# Mutating an antibody against RelE

The surface this antibody covers on RelE, a plasmid stabilization system protein from Pseudomonadota, is mostly helical, with a short stretch of strand alongside. It mixes hydrophobic side chains with small polar residues and charges of both signs.

The target sequence: MATGSEEWKVRLTDAAKADLRDIVNWTAEHFGDGQAKTYSGMISSAFRALKAGPSTVGVRFRDDLGDGVFILPIARSGKRGRHLIVFRIAPDRNTDTLQILRILHDAMDLPRYVTFDDETEH

The starting antibody Fv: VH: QVQLVQSGAEVKKPGASVKVSCKASGYIFELTLIHWVRQAPGQGLEWMGYIEWFDDETKYAQNFQDRVTMTRDTSISTAYMELSRLRSDDTAVYYCARMGDFKYFLWDDNYWGQGTTVTVSS VL: DIVMSQSPSSLSASVGDRVTITCKSSQSVYDKRLKKYATAWYQQKPGKSPKLLIYWASKRYSGVPDRFSGSGSGTDFTLTISSLQPEDFATYYCQQFDWQLTFGQGTKLEIK

Modelled complex:
Amino acid sequence: MATGSEEWKVRLTDAAKADLRDIVNWTAEHFGDGQAKTYSGMISSAFRALKAGPSTVGVRFRDDLGDGVFILPIARSGKRGRHLIVFRIAPDRNTDTLQILRILHDAMDLPRYVTFDDETEH
Amino acid sequence: QVQLVQSGAEVKKPGASVKVSCKASGYIFELTLIHWVRQAPGQGLEWMGYIEWFDDETKYAQNFQDRVTMTRDTSISTAYMELSRLRSDDTAVYYCARMGDFKYFLWDDNYWGQGTTVTVSS
Amino acid sequence: DIVMSQSPSSLSASVGDRVTITCKSSQSVYDKRLKKYATAWYQQKPGKSPKLLIYWASKRYSGVPDRFSGSGSGTDFTLTISSLQPEDFATYYCQQFDWQLTFGQGTKLEIK
Repeated sequence: MATGSEEWKVRLTDAAKADLRDIVNWTAEHFGDGQAKTYSGMISSAFRALKAGPSTVGVRFRDDLGDGVFILPIARSGKRGRHLIVFRIAPDRNTDTLQILRILHDAMDLPRYVTFDDETEH
Repeated sequence: QVQLVQSGAEVKKPGASVKVSCKASGYIFELTLIHWVRQAPGQGLEWMGYIEWFDDETKYAQNFQDRVTMTRDTSISTAYMELSRLRSDDTAVYYCARMGDFKYFLWDDNYWGQGTTVTVSS
Repeated sequence: DIVMSQSPSSLSASVGDRVTITCKSSQSVYDKRLKKYATAWYQQKPGKSPKLLIYWASKRYSGVPDRFSGSGSGTDFTLTISSLQPEDFATYYCQQFDWQLTFGQGTKLEIK
């Protein structure tokens, strides 16, 4: 039986986890707890979508940001949310795993913030 | 209105293991942490560790590192804590909790299970 | 591990009193990126699970009466109940959540 359950594993780096924390807390400070909950739900929905792999709808290849780098906008239905999920296929050659490198605002100078290490500097 | 409902009281002999379940009766935000905290009779709260709901990564308190295993099954909205090589001083009430998320999320989803009494006696 | 040292261990007070419970961290719990102290206060009544009162040192959790307030700087943190009510009889715990989690040993508040 062919299924969509040949899922990719989605794994957040420490840098991506820190980005998420910062985004959620900033949103709460400026727009309130309700909006922060809504926006974090949009982010988690994007991670769930990425279980379909690098061909997930809305994914764009961005090798200008680094070898094998992809992005997925959080706001796939217009102007809500200006963040991008930055990811790559994990380098371990025997798994279907996507590595979430960063979650960055689209106004940022993206090449400055993309690394392949699982080290966090916020 | 999220509730965490824990499995019933257990009586164990020294050297055995116990596995406590924690079932959510509502929406679980996928990026939440499920914490485990215990309280020995007449004593304060002791943090045991957490599991990340989304990617099942764990962090254990140093005192429990070699005896505790935390898992979860997202298909039935249930987290588990298993403590092995039980001793009489493991007698306590064991809580699961969605505490305010120091990594990802807001404190609006702070809920504790009702607690599970584990008694270890010969 | 960060130790949270709570005082007093017990306290007796009357309805209407202002009470203060203190907590001292063994090292900094200041999050430099968020510019906030990673501390919280919980209330636990006999036979019940703990309930969150205060987080980020001074932010009141949803539904918590405004007689509860938190403050702190450096390594010193305070929970204040401005006018004690009968339902405030409980044990209170401070917590840090900057590096893993640790709880203070608790303060039992008894109503005279």

Antibody residues carry the prefix H: for the heavy chain or L: for the light chain, and are numbered sequentially along each chain. Residues without a prefix belong to RelE. Every structure here is predicted, and every binding outcome is computed from those structures rather than measured.

At the start, the heavy-chain loop CDR-H1 lies against the helix bearing Ser40, Ser44, Phe47 and Arg48. CDR-H2 reaches the strand at Val10 and Leu12, CDR-H3 covers Lys17, Leu20 and Val24, and the light chain meets Arg21, Asp22, Glu29 and Asp33. A script makes each variant from the best design so far, called the parent.

Variant 1. Q: Do H:F102S, H:Y104W and L:R33Y cost us anything in binding to RelE? A: Yes, predicted binding drops. In the parent's CDR-H3, H:Phe102 grazes Arg21 and H:Tyr104 rests against Lys17 and Leu20. In CDR-L1, L:Arg33 forms a salt bridge with Asp22. The variant shrinks one aromatic side chain, enlarges another and removes that positive charge. It cannot be placed reliably on the target, and no single mutation can take the blame.

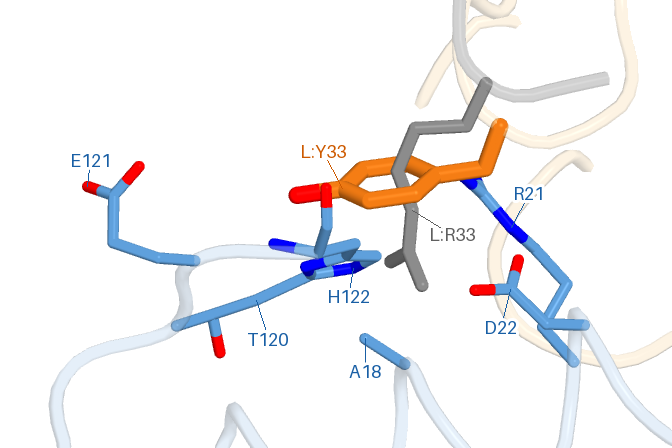
L:R33Y overlaid on the parent's pose near Arg21 and Asp22, with the old side chain in gray, the new one in orange and target residues in blue. In every panel, a dashed line is a polar contact in that particular model; the description keeps to bonds found in a majority of the models.

Variant 2. Q: Does the antibody bind better with H:E30Q, H:L31Y and H:E57Y? A: No, it is predicted to bind far worse. In CDR-H1, H:Glu30 hydrogen-bonds to Ser44 and pairs with Arg48, while H:Leu31 nestles among Leu20, Ser44 and Phe47. H:Glu57 in CDR-H2 only brushes Arg11. Glutamine cannot keep the salt bridge, and tyrosine may be too bulky for the leucine's place, but there is no dependable pose to confirm either explanation.

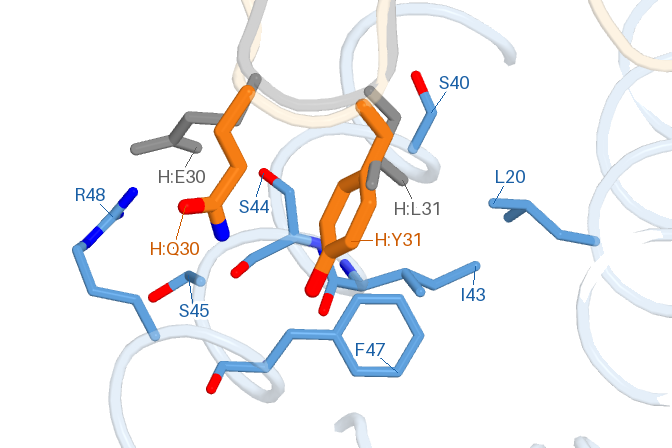
H:L31Y and H:E30Q overlaid on the parent's pose, with Leu20, Ser44, Phe47 and Arg48.

Variant 3. Q: Is binding enhanced by H:I28N? A: No, it is essentially unaltered in the prediction. Neither isoleucine nor asparagine makes a lasting contact from this CDR-H1 position, which probably explains the tolerance. Nearby H:Leu31 loses its contact with Leu20 at no evident cost. The parent stays.

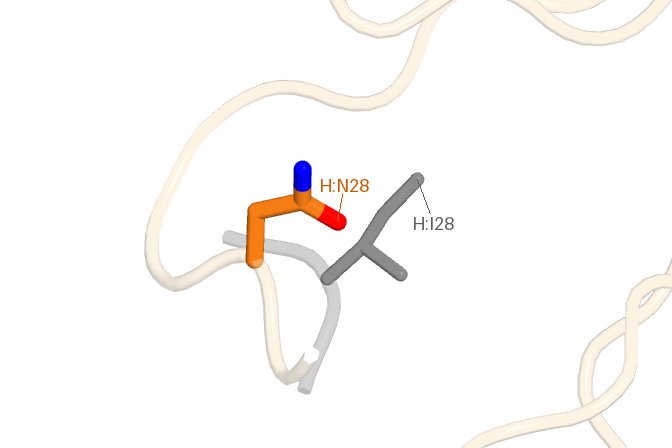
H:I28N, with no target residue close enough to draw.

Variant 4. Q: Does L:R33L cost us any binding? A: Yes, modelled binding weakens. The arginine sits close to the like charge of Arg21, but it also pairs with Asp22. Leucine can offer neither the repulsion nor the attraction, and the variant's placement becomes uncertain. With the mutation tested alone, the likely reading is that a positive charge here earns more than it costs.

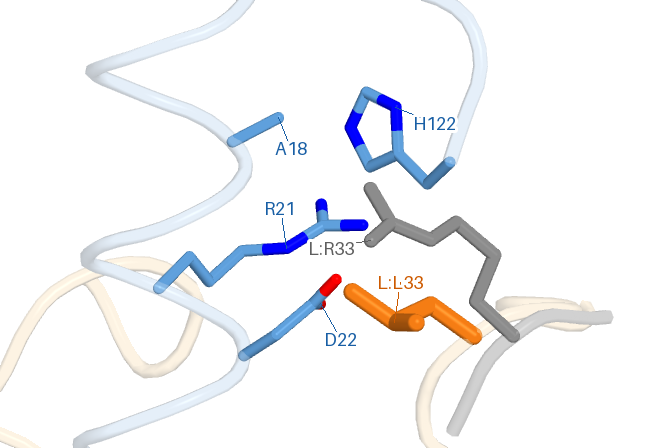
L:R33L overlaid on the parent's pose beside Ala18, Arg21 and Asp22.

Variant 5. Q: Does the antibody bind better with H:F29D, H:D55P and L:R33P? A: No, the prediction is worse. H:Phe29 in CDR-H1 lies on Ser40 and Ser44, and H:Asp55 in CDR-H2 skims Val10, Leu12 and Lys17. The variant gives up both the ring and the L:Arg33 partner for Asp22, and its prolines may distort their loops. No convincing pose emerges, and these effects cannot be separated.

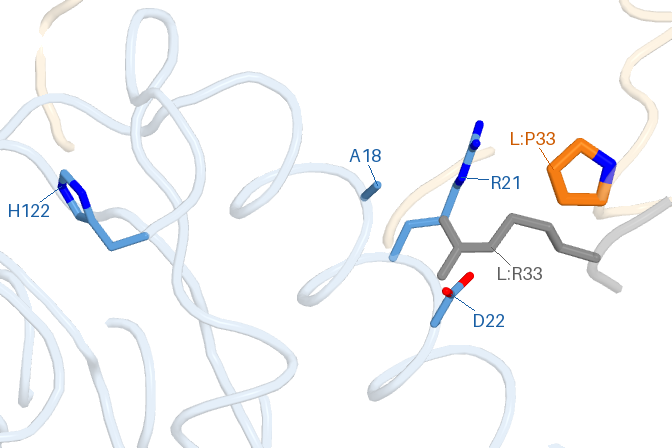
L:R33P with Arg21, Asp22 and His122.

Variant 6. Q: Is binding enhanced by H:Y104T? A: No, computed binding is diminished. The tyrosine lies across Lys17 and Leu20, neighbors on one face of a helix. Threonine keeps a hydroxyl but is probably too short to cover that surface, although the variant's position is too uncertain to show this directly.

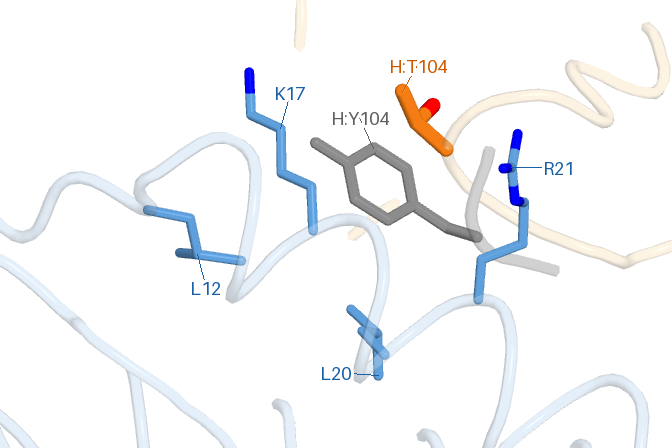
H:Y104T with Leu12, Lys17, Leu20 and Arg21.

Variant 7. Q: Does H:D108V cost us anything? A: No cost; predicted binding holds. Neither side chain keeps a steady hold on RelE from this CDR-H3 position. Its neighbors do gain contacts: H:Leu106 meets Asn25 through packing and a backbone hydrogen bond, and H:Trp107 reaches Val24. These bring no clear benefit, so the starting design remains the parent.

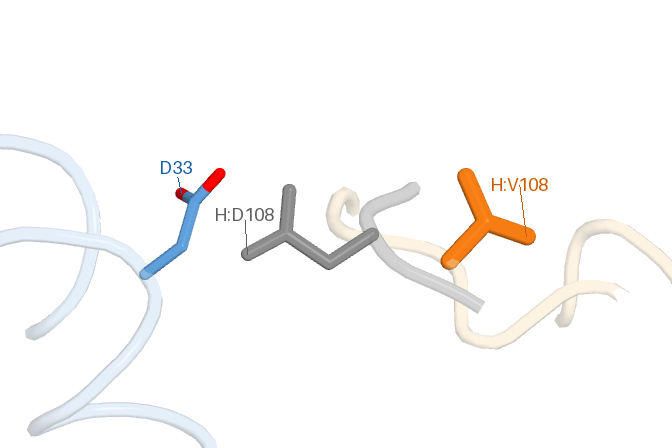
H:D108V near Asp33.

Variant 8. Q: Does the antibody bind better with H:E30D, H:F105G and L:R33K? A: Yes, it is predicted to bind better, and this becomes the parent. H:Asp30 keeps the hydrogen bond to Ser44 and the salt bridge to Arg48, though it no longer packs against that arginine. L:Lys33 keeps the bridge to Asp22 and now rests against it, without the close approach to Arg21. In CDR-H3, H:Gly105 only grazes Val24 and Asn25, where phenylalanine leaned on Val24. Relief of charge repulsion is a plausible contributor, but the gain belongs to the mutations as a set.

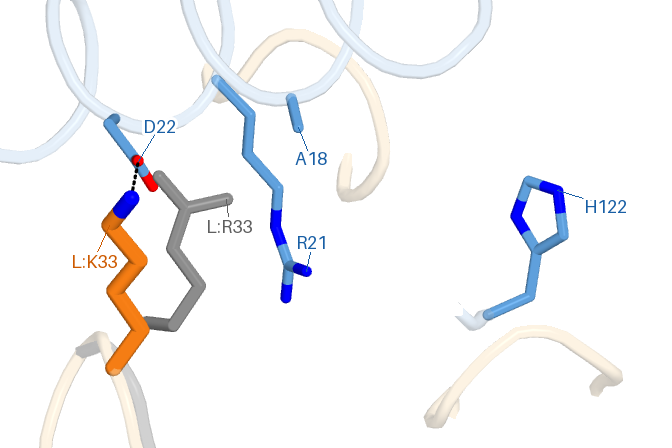
L:R33K with Ala18, Arg21, Asp22 and His122.

Variant 9. Q: Is binding enhanced by H:D30S, H:E57Y and H:D109Y? A: No, it is greatly diminished in the prediction. Each mutation removes an acid that the parent pairs with a positive charge: H:Asp30 with Arg48, H:Glu57 with Arg11 and Lys17, and H:Asp109 in CDR-H3 with Lys37. The variant has no trustworthy pose. Lost charge pairing is the likely cause, though each site's share is unknown.

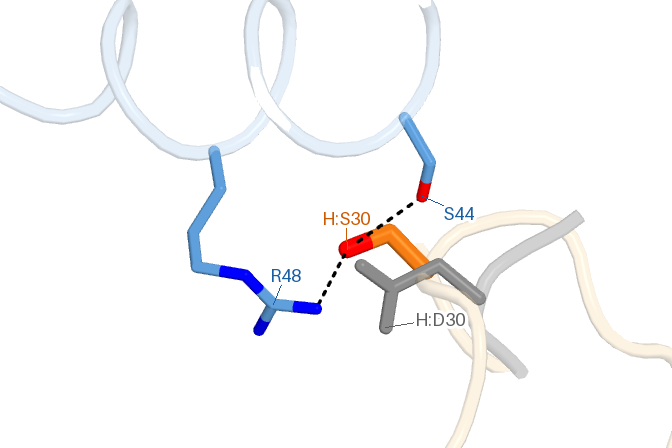
H:D30S with Ser44 and Arg48.

Variant 10. Q: Do H:Y27R, H:D55I and L:W56M cost us any binding? A: Yes, a great deal of predicted binding is lost. In the parent, H:Tyr27 in CDR-H1 hydrogen-bonds to Arg48, and H:Asp55 makes a backbone hydrogen bond to Arg11 and a salt bridge to Lys17. L:Trp56 in CDR-L2 lightly touches Arg21 and Asn25. Adding a positive charge near Arg48 and removing an acid near Lys17 could both hurt, but the modelled complex is too uncertain to say which matters.

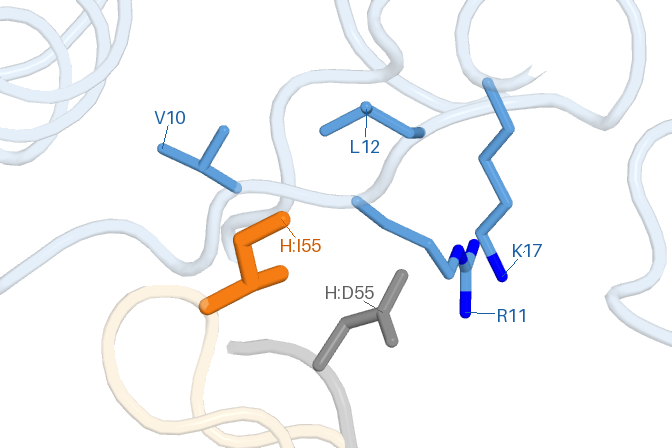
H:D55I with Val10, Arg11, Leu12 and Lys17.

Variant 11. Q: Does the antibody bind better with H:E52F? A: Yes, predicted binding is far better, and the mutation is carried forward. This CDR-H2 glutamate forms a salt bridge with Lys17. Phenylalanine gives that up, but still lies against the lysine and also reaches Leu12. Lysine has a long hydrocarbon stem, which together with Leu12 probably suits a ring better than a carboxylate. The effects spread: H:Asp55 gains a hydrogen bond to the Leu12 backbone, H:Phe102 settles on Arg21 and L:Lys33 pairs with Asp19. Meanwhile, H:Tyr104 lets go of Leu20, H:Leu106 of Val24 and H:Asp108 of Lys37.

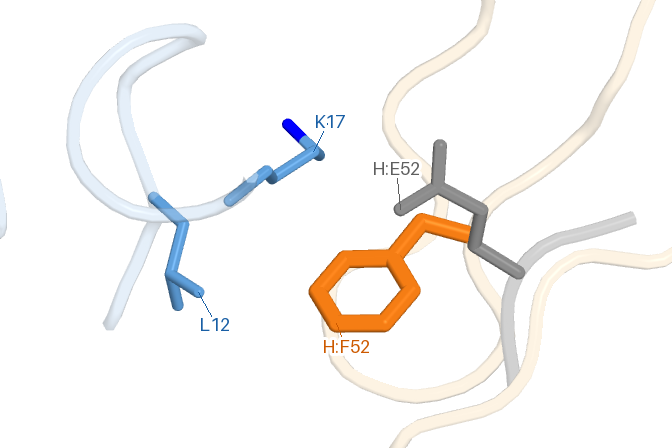
H:E52F with Leu12 and Lys17.

Variant 12. Q: Is binding enhanced by H:E57D? A: Yes, computed binding is enhanced, giving us a new parent. With H:Phe52 in place, H:Glu57 makes only glancing contact with Arg11 and Lys17. Aspartate forms salt bridges with both, despite coming near the negative Asp14. The shorter, less flexible side chain seems to hold the same charge in a more useful spot.

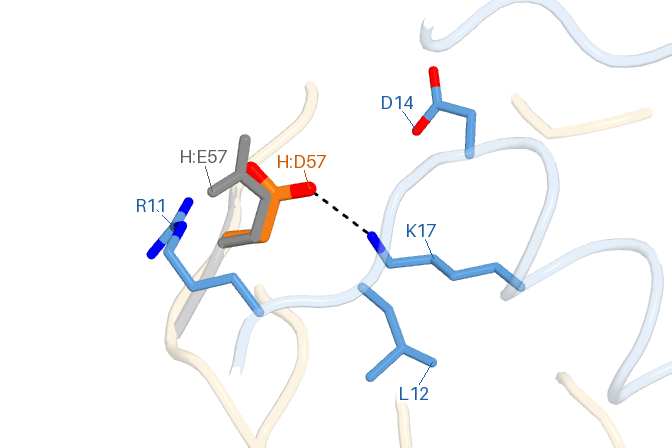
H:E57D with Arg11, Asp14 and Lys17.

Variant 13. Q: Does L:D98Y cost us anything? A: Yes, binding is predicted to fall. L:Asp98 in CDR-L3 pairs with Arg21, whereas tyrosine finds no stable contact. CDR-H3 also changes its grip: H:Phe102, H:Lys103 and H:Trp107 lose packing against Leu20, Val24 and Lys37 respectively. H:Tyr104 picks up Lys17 and H:Asp108 pairs with Lys37, but this apparently does not make up for the losses.

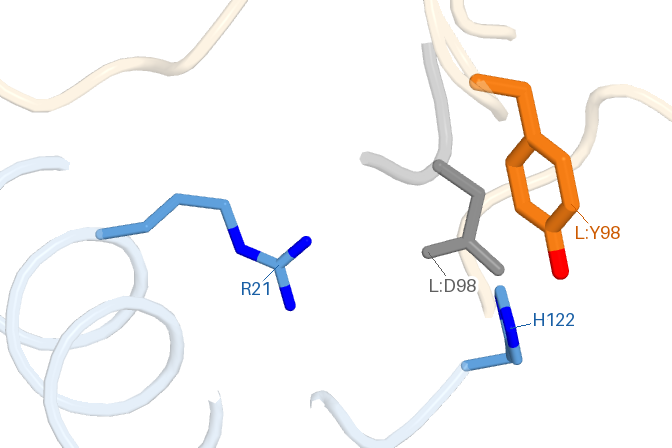
L:D98Y with Arg21 and His122.

Variant 14. Q: Does the antibody bind better with H:F29N? A: No, modelled binding is worse. The phenylalanine covers Ser40, Gly41 and Ser44, small residues that leave room for a ring to lie close to the helix. Asparagine makes no lasting contact there. H:Leu31 picks up Ser40, but CDR-H3 loses contacts with Val24, Asn25 and Ala36, suggesting that the ring also helps seat the wider interface.

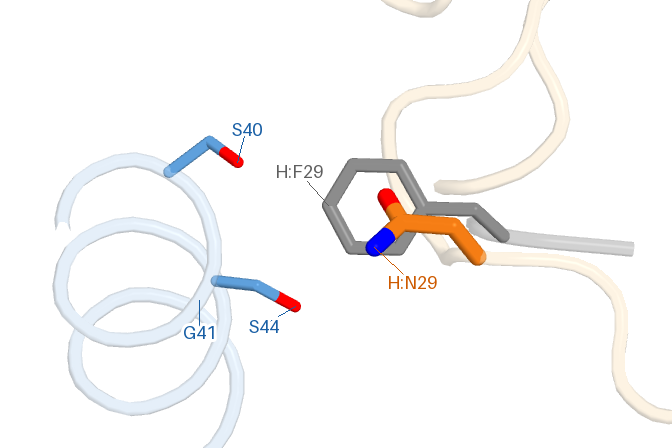
H:F29N with Ser40, Gly41 and Ser44.

Variant 15. Q: Is binding enhanced by L:D31V? A: No, predicted binding is essentially unaltered, and the parent is kept. This CDR-L1 aspartate pairs with Arg21 but sits near the like charge of Asp22. Valine drops both interactions and packs against Arg21 instead, which may be an even trade. Elsewhere, L:Leu34 gains contact with Trp26 and L:Lys33 parts from His122.

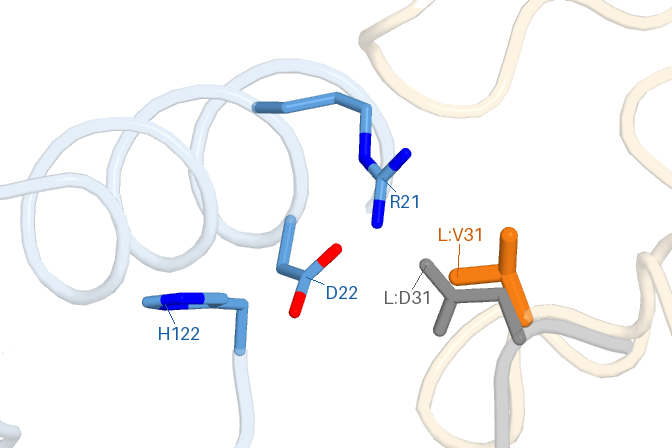
L:D31V with Arg21, Asp22 and His122.

Variant 16. Q: Does H:F29I cost us any binding? A: Yes, computed binding declines. Isoleucine is hydrophobic too, yet it only brushes Ser40, where phenylalanine spans Ser40, Gly41 and Ser44. L:Lys33 also loses His122. Taken with H:F29N, this suggests that the site needs the reach and flat face of a ring, and that hydrophobicity alone is not enough.

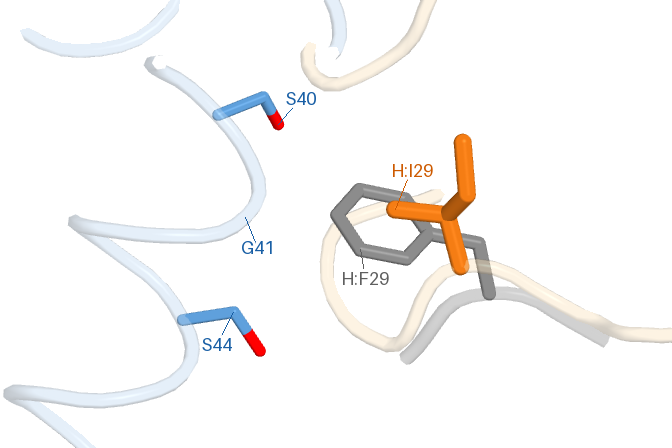
H:F29I with Ser40, Gly41 and Ser44.

Variant 17. Q: Does the antibody bind better with H:D55I alone? A: No, it is predicted to bind far worse. H:Asp55 lies against Arg11, makes a backbone hydrogen bond to it and hydrogen-bonds to the backbone of Leu12. Isoleucine, whose side chain cannot hydrogen-bond, settles on Leu12 and Phe47, and the antibody shifts. H:Phe52 leaves Leu12, and H:Phe54 leaves Val10 and Leu12 for Arg48. H:Asp56 pairs with Lys51, which also comes close to the like charge of H:Arg72. The aspartate appears to keep CDR-H2 aligned on the strand, and its loss may have contributed to variant 10 as well.

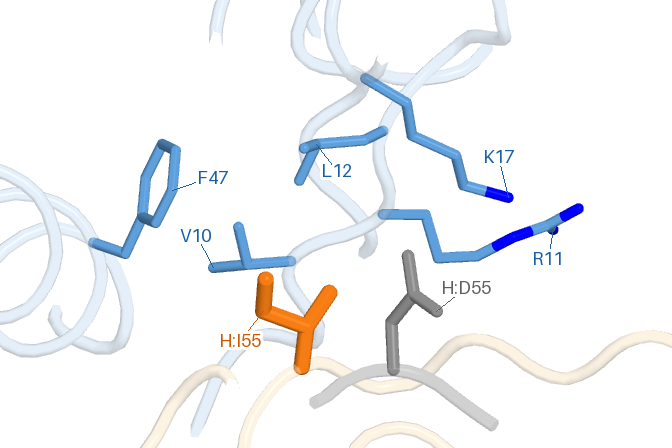
H:D55I with Val10, Arg11, Leu12 and Phe47.

The best design overall is variant 12, which carries H:E30D, H:E52F, H:E57D, H:F105G and L:R33K. It is predicted to bind far better than the starting antibody, and its interface is modelled with confidence.

Its sequence: VH: QVQLVQSGAEVKKPGASVKVSCKASGYIFDLTLIHWVRQAPGQGLEWMGYIFWFDDDTKYAQNFQDRVTMTRDTSISTAYMELSRLRSDDTAVYYCARMGDFKYGLWDDNYWGQGTTVTVSS VL: DIVMSQSPSSLSASVGDRVTITCKSSQSVYDKKLKKYATAWYQQKPGKSPKLLIYWASKRYSGVPDRFSGSGSGTDFTLTISSLQPEDFATYYCQQFDWQLTFGQGTKLEIK

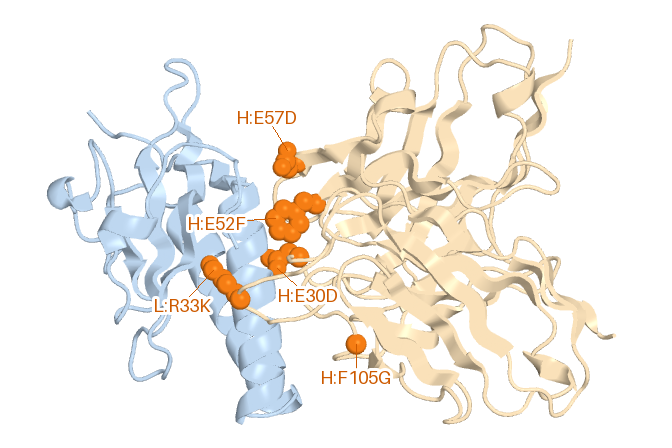
The final complex, with RelE in pale blue, the antibody in pale orange and the side chains that differ from the start as orange spheres.

So what does RelE want from a binder? The predictions favor hydrophobic packing supported by well-placed charges. H:Phe52 covers Leu12 and Lys17, and H:Phe29 lies over Ser40, Gly41 and Ser44, where both asparagine and isoleucine do worse. H:Leu31, H:Phe54 and H:Phe102 cover the hydrophobic surface around Val10, Leu20 and Phe47, although none is tested alone. At H:104, tyrosine is preferred to threonine, at least in the starting design.

Around that packing, the predictions favor aspartates: at H:55 to hydrogen-bond to the strand, at H:57 to meet Arg11 and Lys17, and at L:98 to meet Arg21. An acid at H:30 facing Arg48 also looks useful, though that evidence comes only from combined mutations. L:33 is best kept positive, facing Asp19 and Asp22, while H:28, H:108 and L:31 tolerate the substitutions tried.

The changes to avoid, by these predictions, are removing the ring at H:29 and putting hydrophobic side chains in place of the charges at H:55, L:33 or L:98. Still, a salt bridge is not always worth keeping: at H:52, where hydrophobic surface lies within reach, the predictions strongly favor an aromatic ring over the acid.